The target was the ribonuclease P protein component from Chloroflexota: MRGEQYLTKNKQYEAVYHNGNYQAGKELVFRILPNGLDFSRCGIVVSRNVGKAVVRNKVKRRVREILGKITLHPGFDIVVIARASAAEAKYSEIKKTAEDILLRAGLLAGEYEGSSSKTD

The starting binder was an antibody Fv, numbered sequentially along its heavy and light chains: VH: QVQLVQSGAEVKKPGASVKLSCKASGYTSTRYAIHWVRQAPGQSLEWLGWIIPKTGSTQYSQKFQDRVTITRDTSARTSYMELSSLRSGDTAVYFCAREDYGIPLGTPAYWGKGTLVTVSS VL: DIQMTQSPDSLAVSLGERATINCKSSQSEVDGIPVNIAPAWYQQKPGQPPKVLIYWTSSRYSGVPDRFSASGSGTDFTLTISSLQAADVAVYYCHQNFNGRETFGQGTKVEIK

Backbone model:
Amino acid sequence: MRGEQYLTKNKQYEAVYHNGNYQAGKELVFRILPNGLDFSRCGIVVSRNVGKAVVRNKVKRRVREILGKITLHPGFDIVVIARASAAEAKYSEIKKTAEDILLRAGLLAGEYEGSSSKTD
Amino acid sequence: QVQLVQSGAEVKKPGASVKLSCKASGYTSTRYAIHWVRQAPGQSLEWLGWIIPKTGSTQYSQKFQDRVTITRDTSARTSYMELSSLRSGDTAVYFCAREDYGIPLGTPAYWGKGTLVTVSS
Amino acid sequence: DIQMTQSPDSLAVSLGERATINCKSSQSEVDGIPVNIAPAWYQQKPGQPPKVLIYWTSSRYSGVPDRFSASGSGTDFTLTISSLQAADVAVYYCHQNFNGRETFGQGTKVEIK
Repeated sequence: MRGEQYLTKNKQYEAVYHNGNYQAGKELVFRILPNGLDFSRCGIVVSRNVGKAVVRNKVKRRVREILGKITLHPGFDIVVIARASAAEAKYSEIKKTAEDILLRAGLLAGEYEGSSSKTD
Repeated sequence: QVQLVQSGAEVKKPGASVKLSCKASGYTSTRYAIHWVRQAPGQSLEWLGWIIPKTGSTQYSQKFQDRVTITRDTSARTSYMELSSLRSGDTAVYFCAREDYGIPLGTPAYWGKGTLVTVSS
Repeated sequence: DIQMTQSPDSLAVSLGERATINCKSSQSEVDGIPVNIAPAWYQQKPGQPPKVLIYWTSSRYSGVPDRFSASGSGTDFTLTISSLQAADVAVYYCHQNFNGRETFGQGTKVEIK
């Protein structure tokens, strides 16, 4: 994720919760809302039912690390919500869930290879 | 240009299975989901499922999940859809389709010509 | 799965007149949380595969003429053709993706009156 572009205000989160599309996997829920900007913003939420503060902080760090390696298409506010199963999951399982959601939602950039896609 | 080339028409008896293919050309990425959608004569579109070739991950329609299997061969750039336990109601044109770059929510934009499957005794 | 119900089933409109197609989803929330279905709209002519017109509720796909517009929120969505042309005779489908499972409406046939 491009780390300097985060959701920072409660009203931004509220807009995504009320108006955003819903995409879920085993460990993660993504709420997705067009924002009209030329960049995307991301917020990570770990619900209390994931565990105690130490567990929740570990899950949040892992989700942040996964998202930090991903380039998103511009123009979206995204809230990523870690579900209880994220506490028990392997890093690779959470990563696959995030990638699958972003691919099927059309939000994953970075593998569009302009030069290679121009080859016959 | 993105093209999806589908296999030829099939005639099957009730109870048989059919496996259709969809070969992609004009791009190299394995990250675009391939959707399968069918349309019985004079009827609406029915979504069957998708596969993400890179990960092999699939999602199926609840109506068809017990009879449909979608697979891929990444090296052949081909997706397959197999429908088992065929019945006359499965007579339809079966389309494969790919999403466009930057279009959100899994919205198929590039469509194959479709494959007619006829199920008759 | 979320069901998408279109109305009317068929519509006859004079050339140059406005055509309006409605689509209603079966739900707008999950676990008590409102969600945006953000539908797409497709046009299909006989013997052809569908073509996408609109994605994410109201965004026109590349190359789609300005006379096509769409709007909606909650469970109620609308496709409008502001000035019907002969080339617009087709069946129109709304489409949604909720949690990776997709559905189409039953279709609306648009004809010249």

The site had two neighboring patches. The light chain mainly gripped the target's N21–A24 strand, the residues leading into it, and its R31–P34 strand. The heavy chain covered the target's L103–A105 helix segment and the following loop, reaching out to H73, F76 and D100. All structures and binding effects here were computed rather than measured, and may be mistaken.

Step 1 combined heavy I52→E with light V30→S and ranked far worse than the start. Heavy I52 had rested against target D100 and L103, and light V30 against target Y22. No reliable pose emerged, but a carboxylate beside D100 and a smaller, polar neighbor for Y22 were both plausible liabilities.

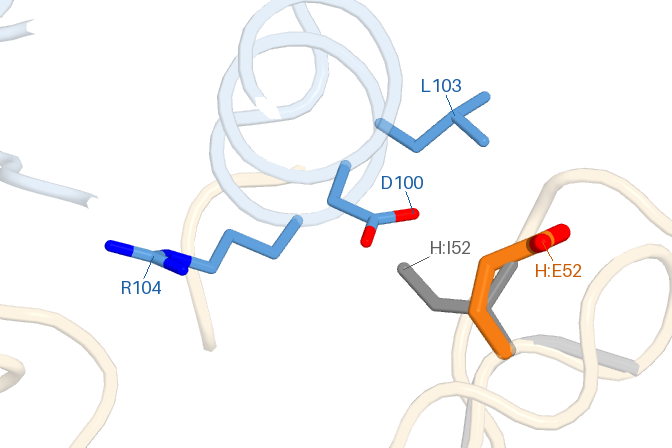
Heavy I52→E, overlaid on the earlier pose near target D100, L103 and R104, with the old side chain gray, the new one orange and target residues blue. In every panel, a dashed line is a polar contact in that particular model; the discussion ignores those that don't recur across predictions.

Step 2 introduced heavy G26→M, G102→L and L105→P with light G100→Y, and predicted affinity fell sharply. Heavy L105 had leaned on target N21 and hydrogen-bonded backbone to backbone with A105, while light G100's backbone had bonded to target Q23. Proline cannot donate a backbone hydrogen bond, and replacing glycines can strain loops, but the uncertain pose left the cause open.

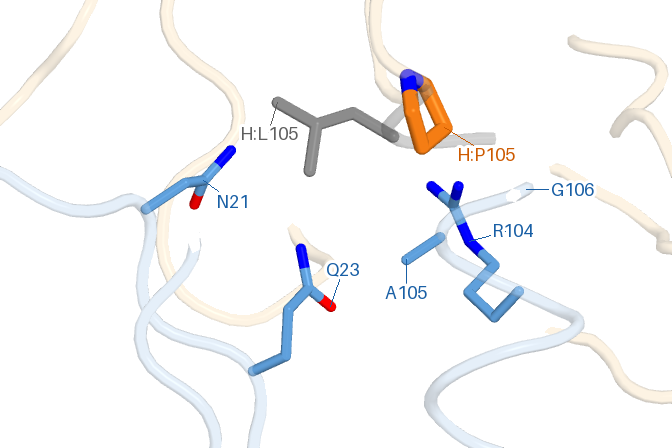
Heavy L105→P near target N21, R104 and A105.

In step 3, heavy L105→F with light N99→Q made a much poorer predicted binder, again without a dependable pose. Light N99 had hydrogen-bonded to target R104 and the backbones of Y22 and A24. Both replacements were larger, and either may have crowded the seam between the two patches.

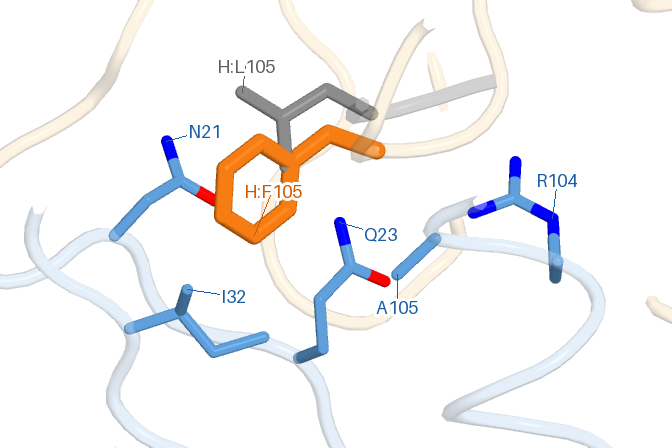
Heavy L105→F beside target N21, I32 and A105.

Heavy W50→E and T55→E, in step 4, ranked far worse. The tryptophan had lain against target R104, and the threonine had hydrogen-bonded to target D100. The complex could not be modelled with confidence, though losing a broad aromatic surface and bringing negative charge toward the target's E99 and D100 were reasonable suspects.

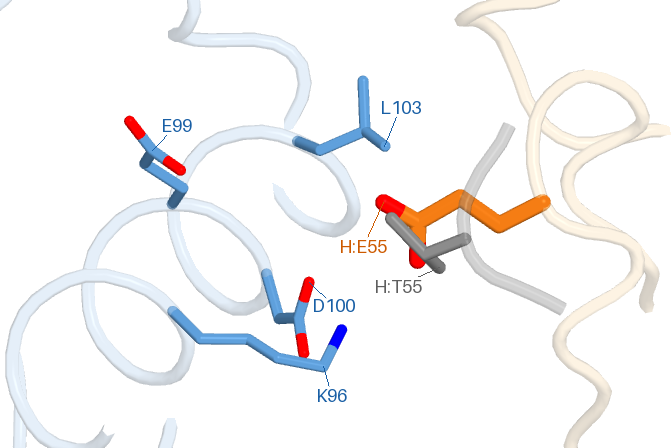
Heavy T55→E near target K96, E99 and D100.

Step 5 paired heavy Y101→P with light N97→D and was predicted to bind worse. Proline gave up the tyrosine's packing on target H73 and Y112. The aspartate kept a hydrogen bond to target Q23 and added a salt bridge to R104, but light V30 and V35 left target Y22 as light I33 moved in. The new charge pair evidently did not guarantee a net gain.

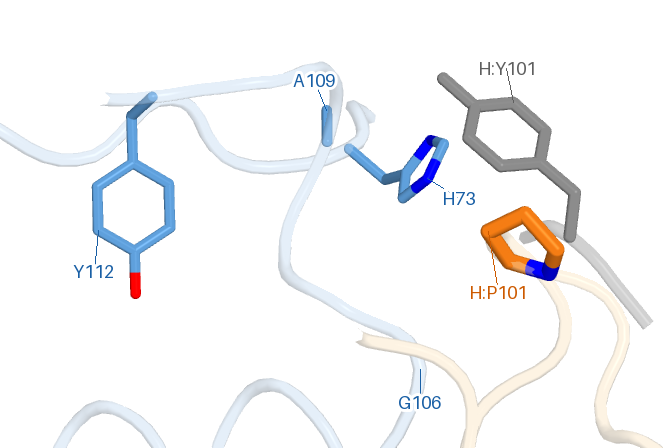
Heavy Y101→P near target H73, G106 and Y112.

With heavy T55→S and light N97→T in step 6, predicted affinity decreased. Serine still bonded to target D100 and also reached K96, but threonine lost the hydrogen bond to target Q23. Heavy I52 shifted from target L103 toward R104, and heavy P104 left target F76, so the cost may have been spread over both patches.

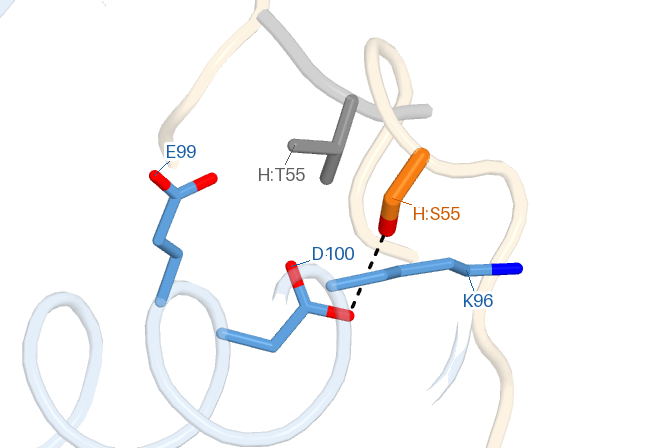
Heavy T55→S beside target K96, E99 and D100.

Step 7 brought heavy G26→P, R31→Y, I52→V and L105→N together and ranked far below the start, still the current lead. Heavy R31 had packed on target L103 and L108 and formed a salt bridge with E111. Tyrosine lacked that charge, and valine and asparagine offered less hydrophobic surface than their predecessors. Without a credible pose, the effects could not be separated.

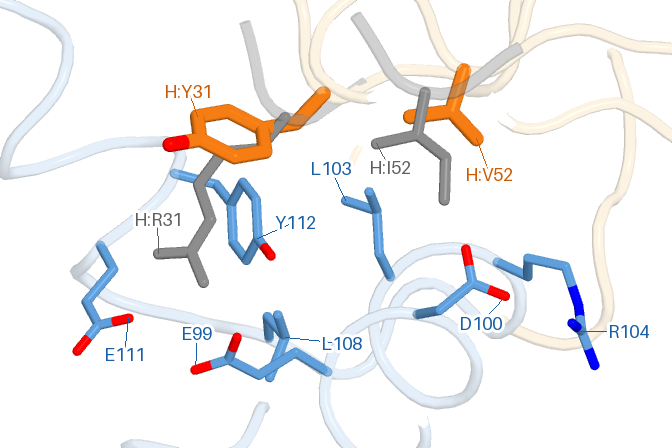
Heavy R31→Y and I52→V near target D100, L103, L108 and E111.

Step 8, heavy Y32→R with light I37→N, was predicted to bind better. The tyrosine had only grazed target Y112, whereas arginine lay against target G106 and hydrogen-bonded to its backbone. A long, positive donor plausibly suited the carbonyls exposed at this helix end. Light position 37 lost its backbone bond to target N21, and heavy K54 and T55 let go of target E99 and D100, suggesting those links were dispensable. Both mutations entered the current lead.

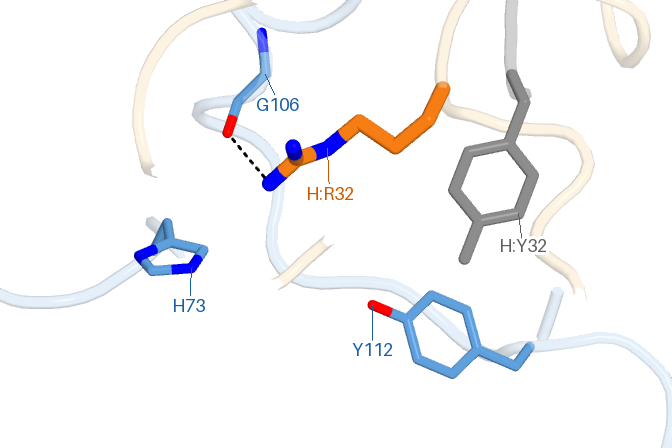
Heavy Y32→R near target H73, G106 and Y112.

Heavy Y101→W and light P34→T, in step 9, left predicted affinity about level. Tryptophan lost the contacts with target H73, and threonine lost the packing on target H18 and the backbone bond to target R31. New contacts elsewhere, including light W56 on target F76, may have compensated. Neither mutation was kept.

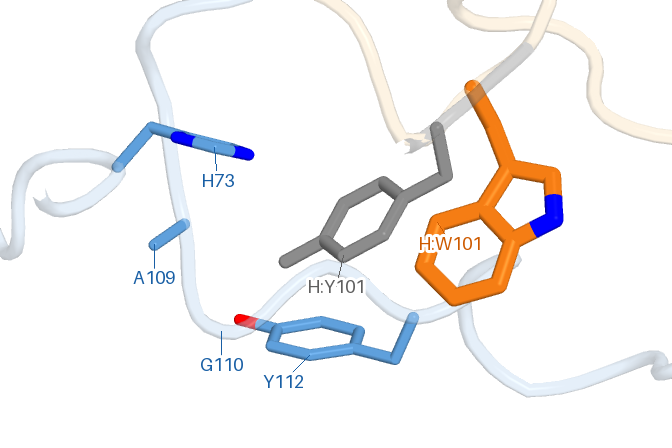
Heavy Y101→W near target H73, A109 and Y112.

Step 10 combined heavy Y27→N, A33→K and Y101→P with light N99→D, and predicted affinity increased. Where alanine had made no lasting contact, heavy K33 packed on target R104 and bonded to its backbone. Light D99 turned a hydrogen bond to that arginine into a salt bridge while keeping its bonds to the target's Y22 and A24 backbone. Unlike the glutamine of step 3, aspartate preserved asparagine's length. The tyrosine replacements shed contacts with target S115 and H73. Gripping R104 from both chains was a likely explanation, though no mutation was tested alone, and all four passed into the current lead.

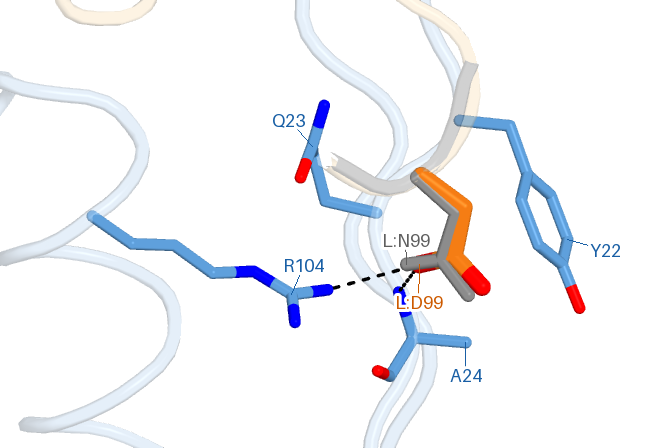
Light N99→D among target Y22, Q23, A24 and R104.

In step 11, heavy R31→W with light A38→N gave a poorer predicted binder than the current lead. Tryptophan stayed on target L103 but traded L108 for Y112, while the asparagine made only glancing contact. The pose shifted, and light N36 lost its backbone bonds to target G20 and N21, perhaps the more costly change.

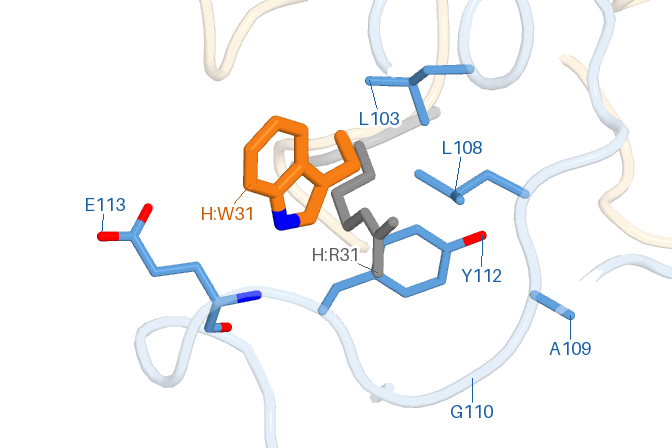
Heavy R31→W near target L103, L108 and Y112.

Step 12, heavy N27→R with light F98→V, ranked worse. Arginine picked up packing on target Y112, but valine only brushed target Y22, which the phenylalanine had lain against. A peripheral gain apparently could not replace aromatic packing on the strand.

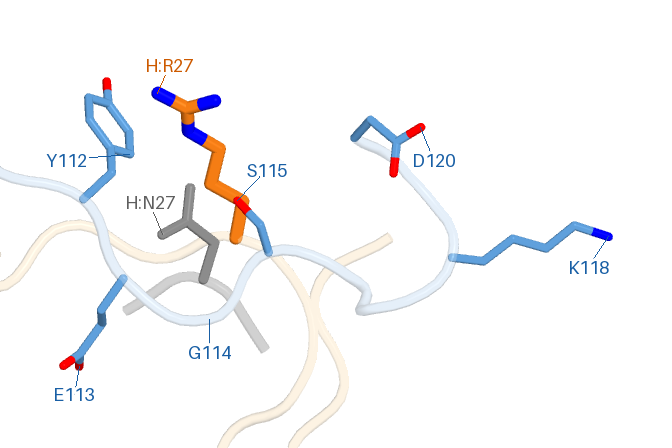
Heavy N27→R near target Y112, E113 and S115.

Heavy I52→E and light N37→D, in step 13, were predicted to bind far worse. Isoleucine had packed on target L103 and R104, but glutamate held neither. Light position 37 remained marginal, while the pose moved and light N36 again lost its bonds to target G20 and N21. Together with step 1, this suggested that heavy position 52 favored a hydrophobic side chain, even beside an arginine.

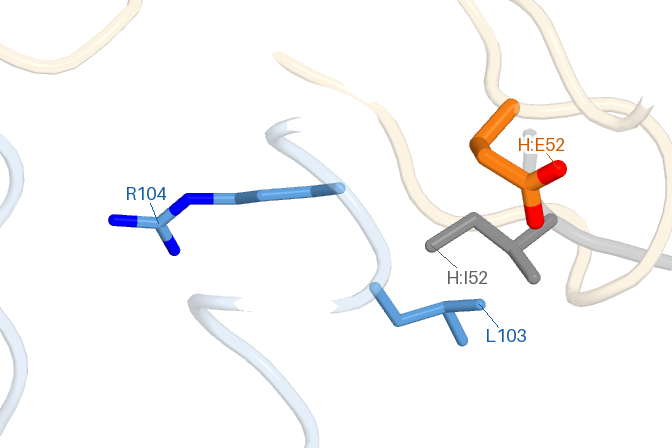
Heavy I52→E beside target L103 and R104.

Predicted affinity decreased in step 14, with light V30→Y and N36→L. Valine had packed on target Y22, and asparagine had sat against target G20 with its backbone bonded to G20 and N21. Neither replacement held a stable contact, although light I33 took up Y22. Side-chain changes can thus disrupt backbone pairing, probably by repositioning a loop.

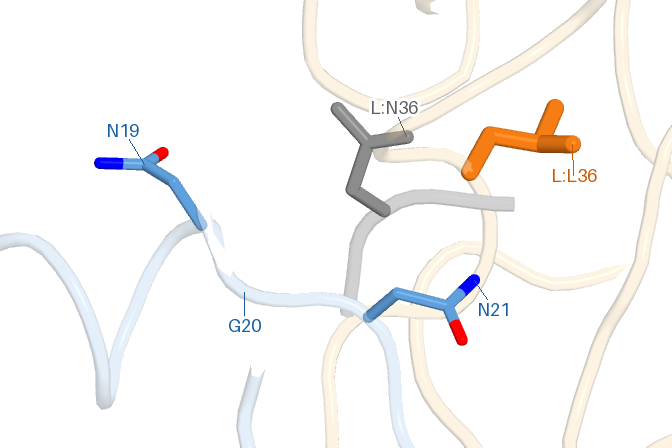
Light N36→L near target N19, G20 and N21.

Step 15 tried heavy E99→G with light N97→D and ranked about the same, so neither was adopted. Heavy E99 had scarcely reached target G106, leaving little to lose, and aspartate reproduced asparagine's bonds to target N21 and Q23. Both mutations of step 5 had now been tolerated in other backgrounds, so that earlier decline could not be pinned on either.

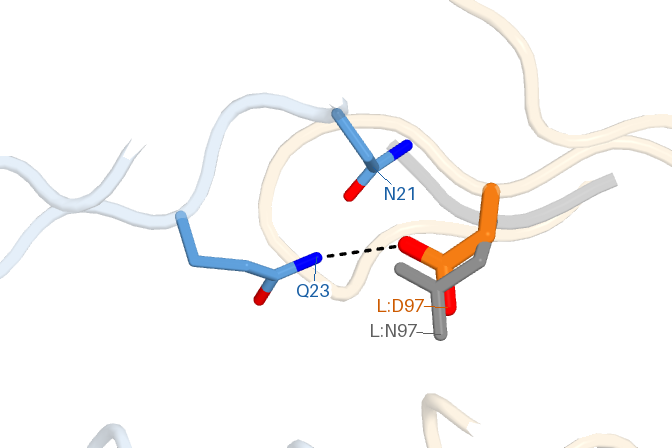
Light N97→D beside target N21 and Q23.

The best design overall came from step 10 and ranked far better than the start, with a confidently modelled interface. It carried heavy Y27→N, Y32→R, A33→K and Y101→P, and light I37→N and N99→D: VH: QVQLVQSGAEVKKPGASVKLSCKASGNTSTRRKIHWVRQAPGQSLEWLGWIIPKTGSTQYSQKFQDRVTITRDTSARTSYMELSSLRSGDTAVYFCAREDPGIPLGTPAYWGKGTLVTVSS VL: DIQMTQSPDSLAVSLGERATINCKSSQSEVDGIPVNNAPAWYQQKPGQPPKVLIYWTSSRYSGVPDRFSASGSGTDFTLTISSLQAADVAVYYCHQNFDGRETFGQGTKVEIK

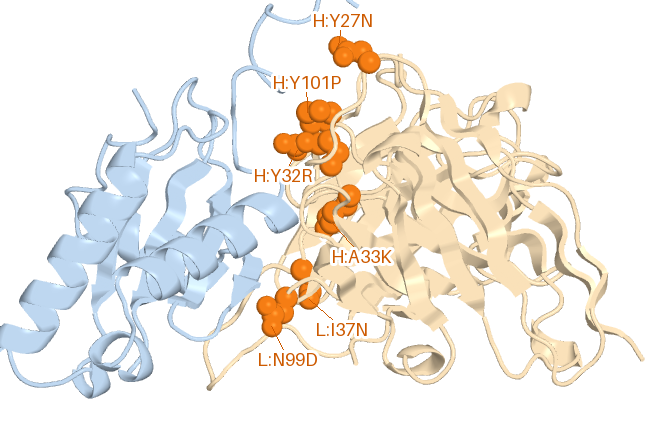
The final complex, with the target pale blue, the binder pale orange and side chains differing from the start as orange spheres.

The predictions favored a binder that surrounds target R104, with a short carboxylate at light 99 and packing from heavy K33, W50 and I52. They also favored long, positive donors at heavy 32 and 33 for the backbone around the helix end, where R32 bonded to target L108 in the final model. Heavy R31 covered target L103 and L108, and heavy L105 bridged target N21 and A105.

On the strand, the models favored hydrophobic packing on target Y22 from light V30, V35 and F98, backbone pairing through light N36 and D99, and a short hydrogen-bonding side chain at light 97 for target Q23. Light W56 supplied an aromatic face for target I32, P34 and F76, while heavy position 101 seemed more forgiving.

The predictions argued against acids on the heavy loop spanning positions 50–55, replacing heavy L105, shrinking light F98, and dislodging light N36. Every mutation was tested in combination, so these preferences remain inferences.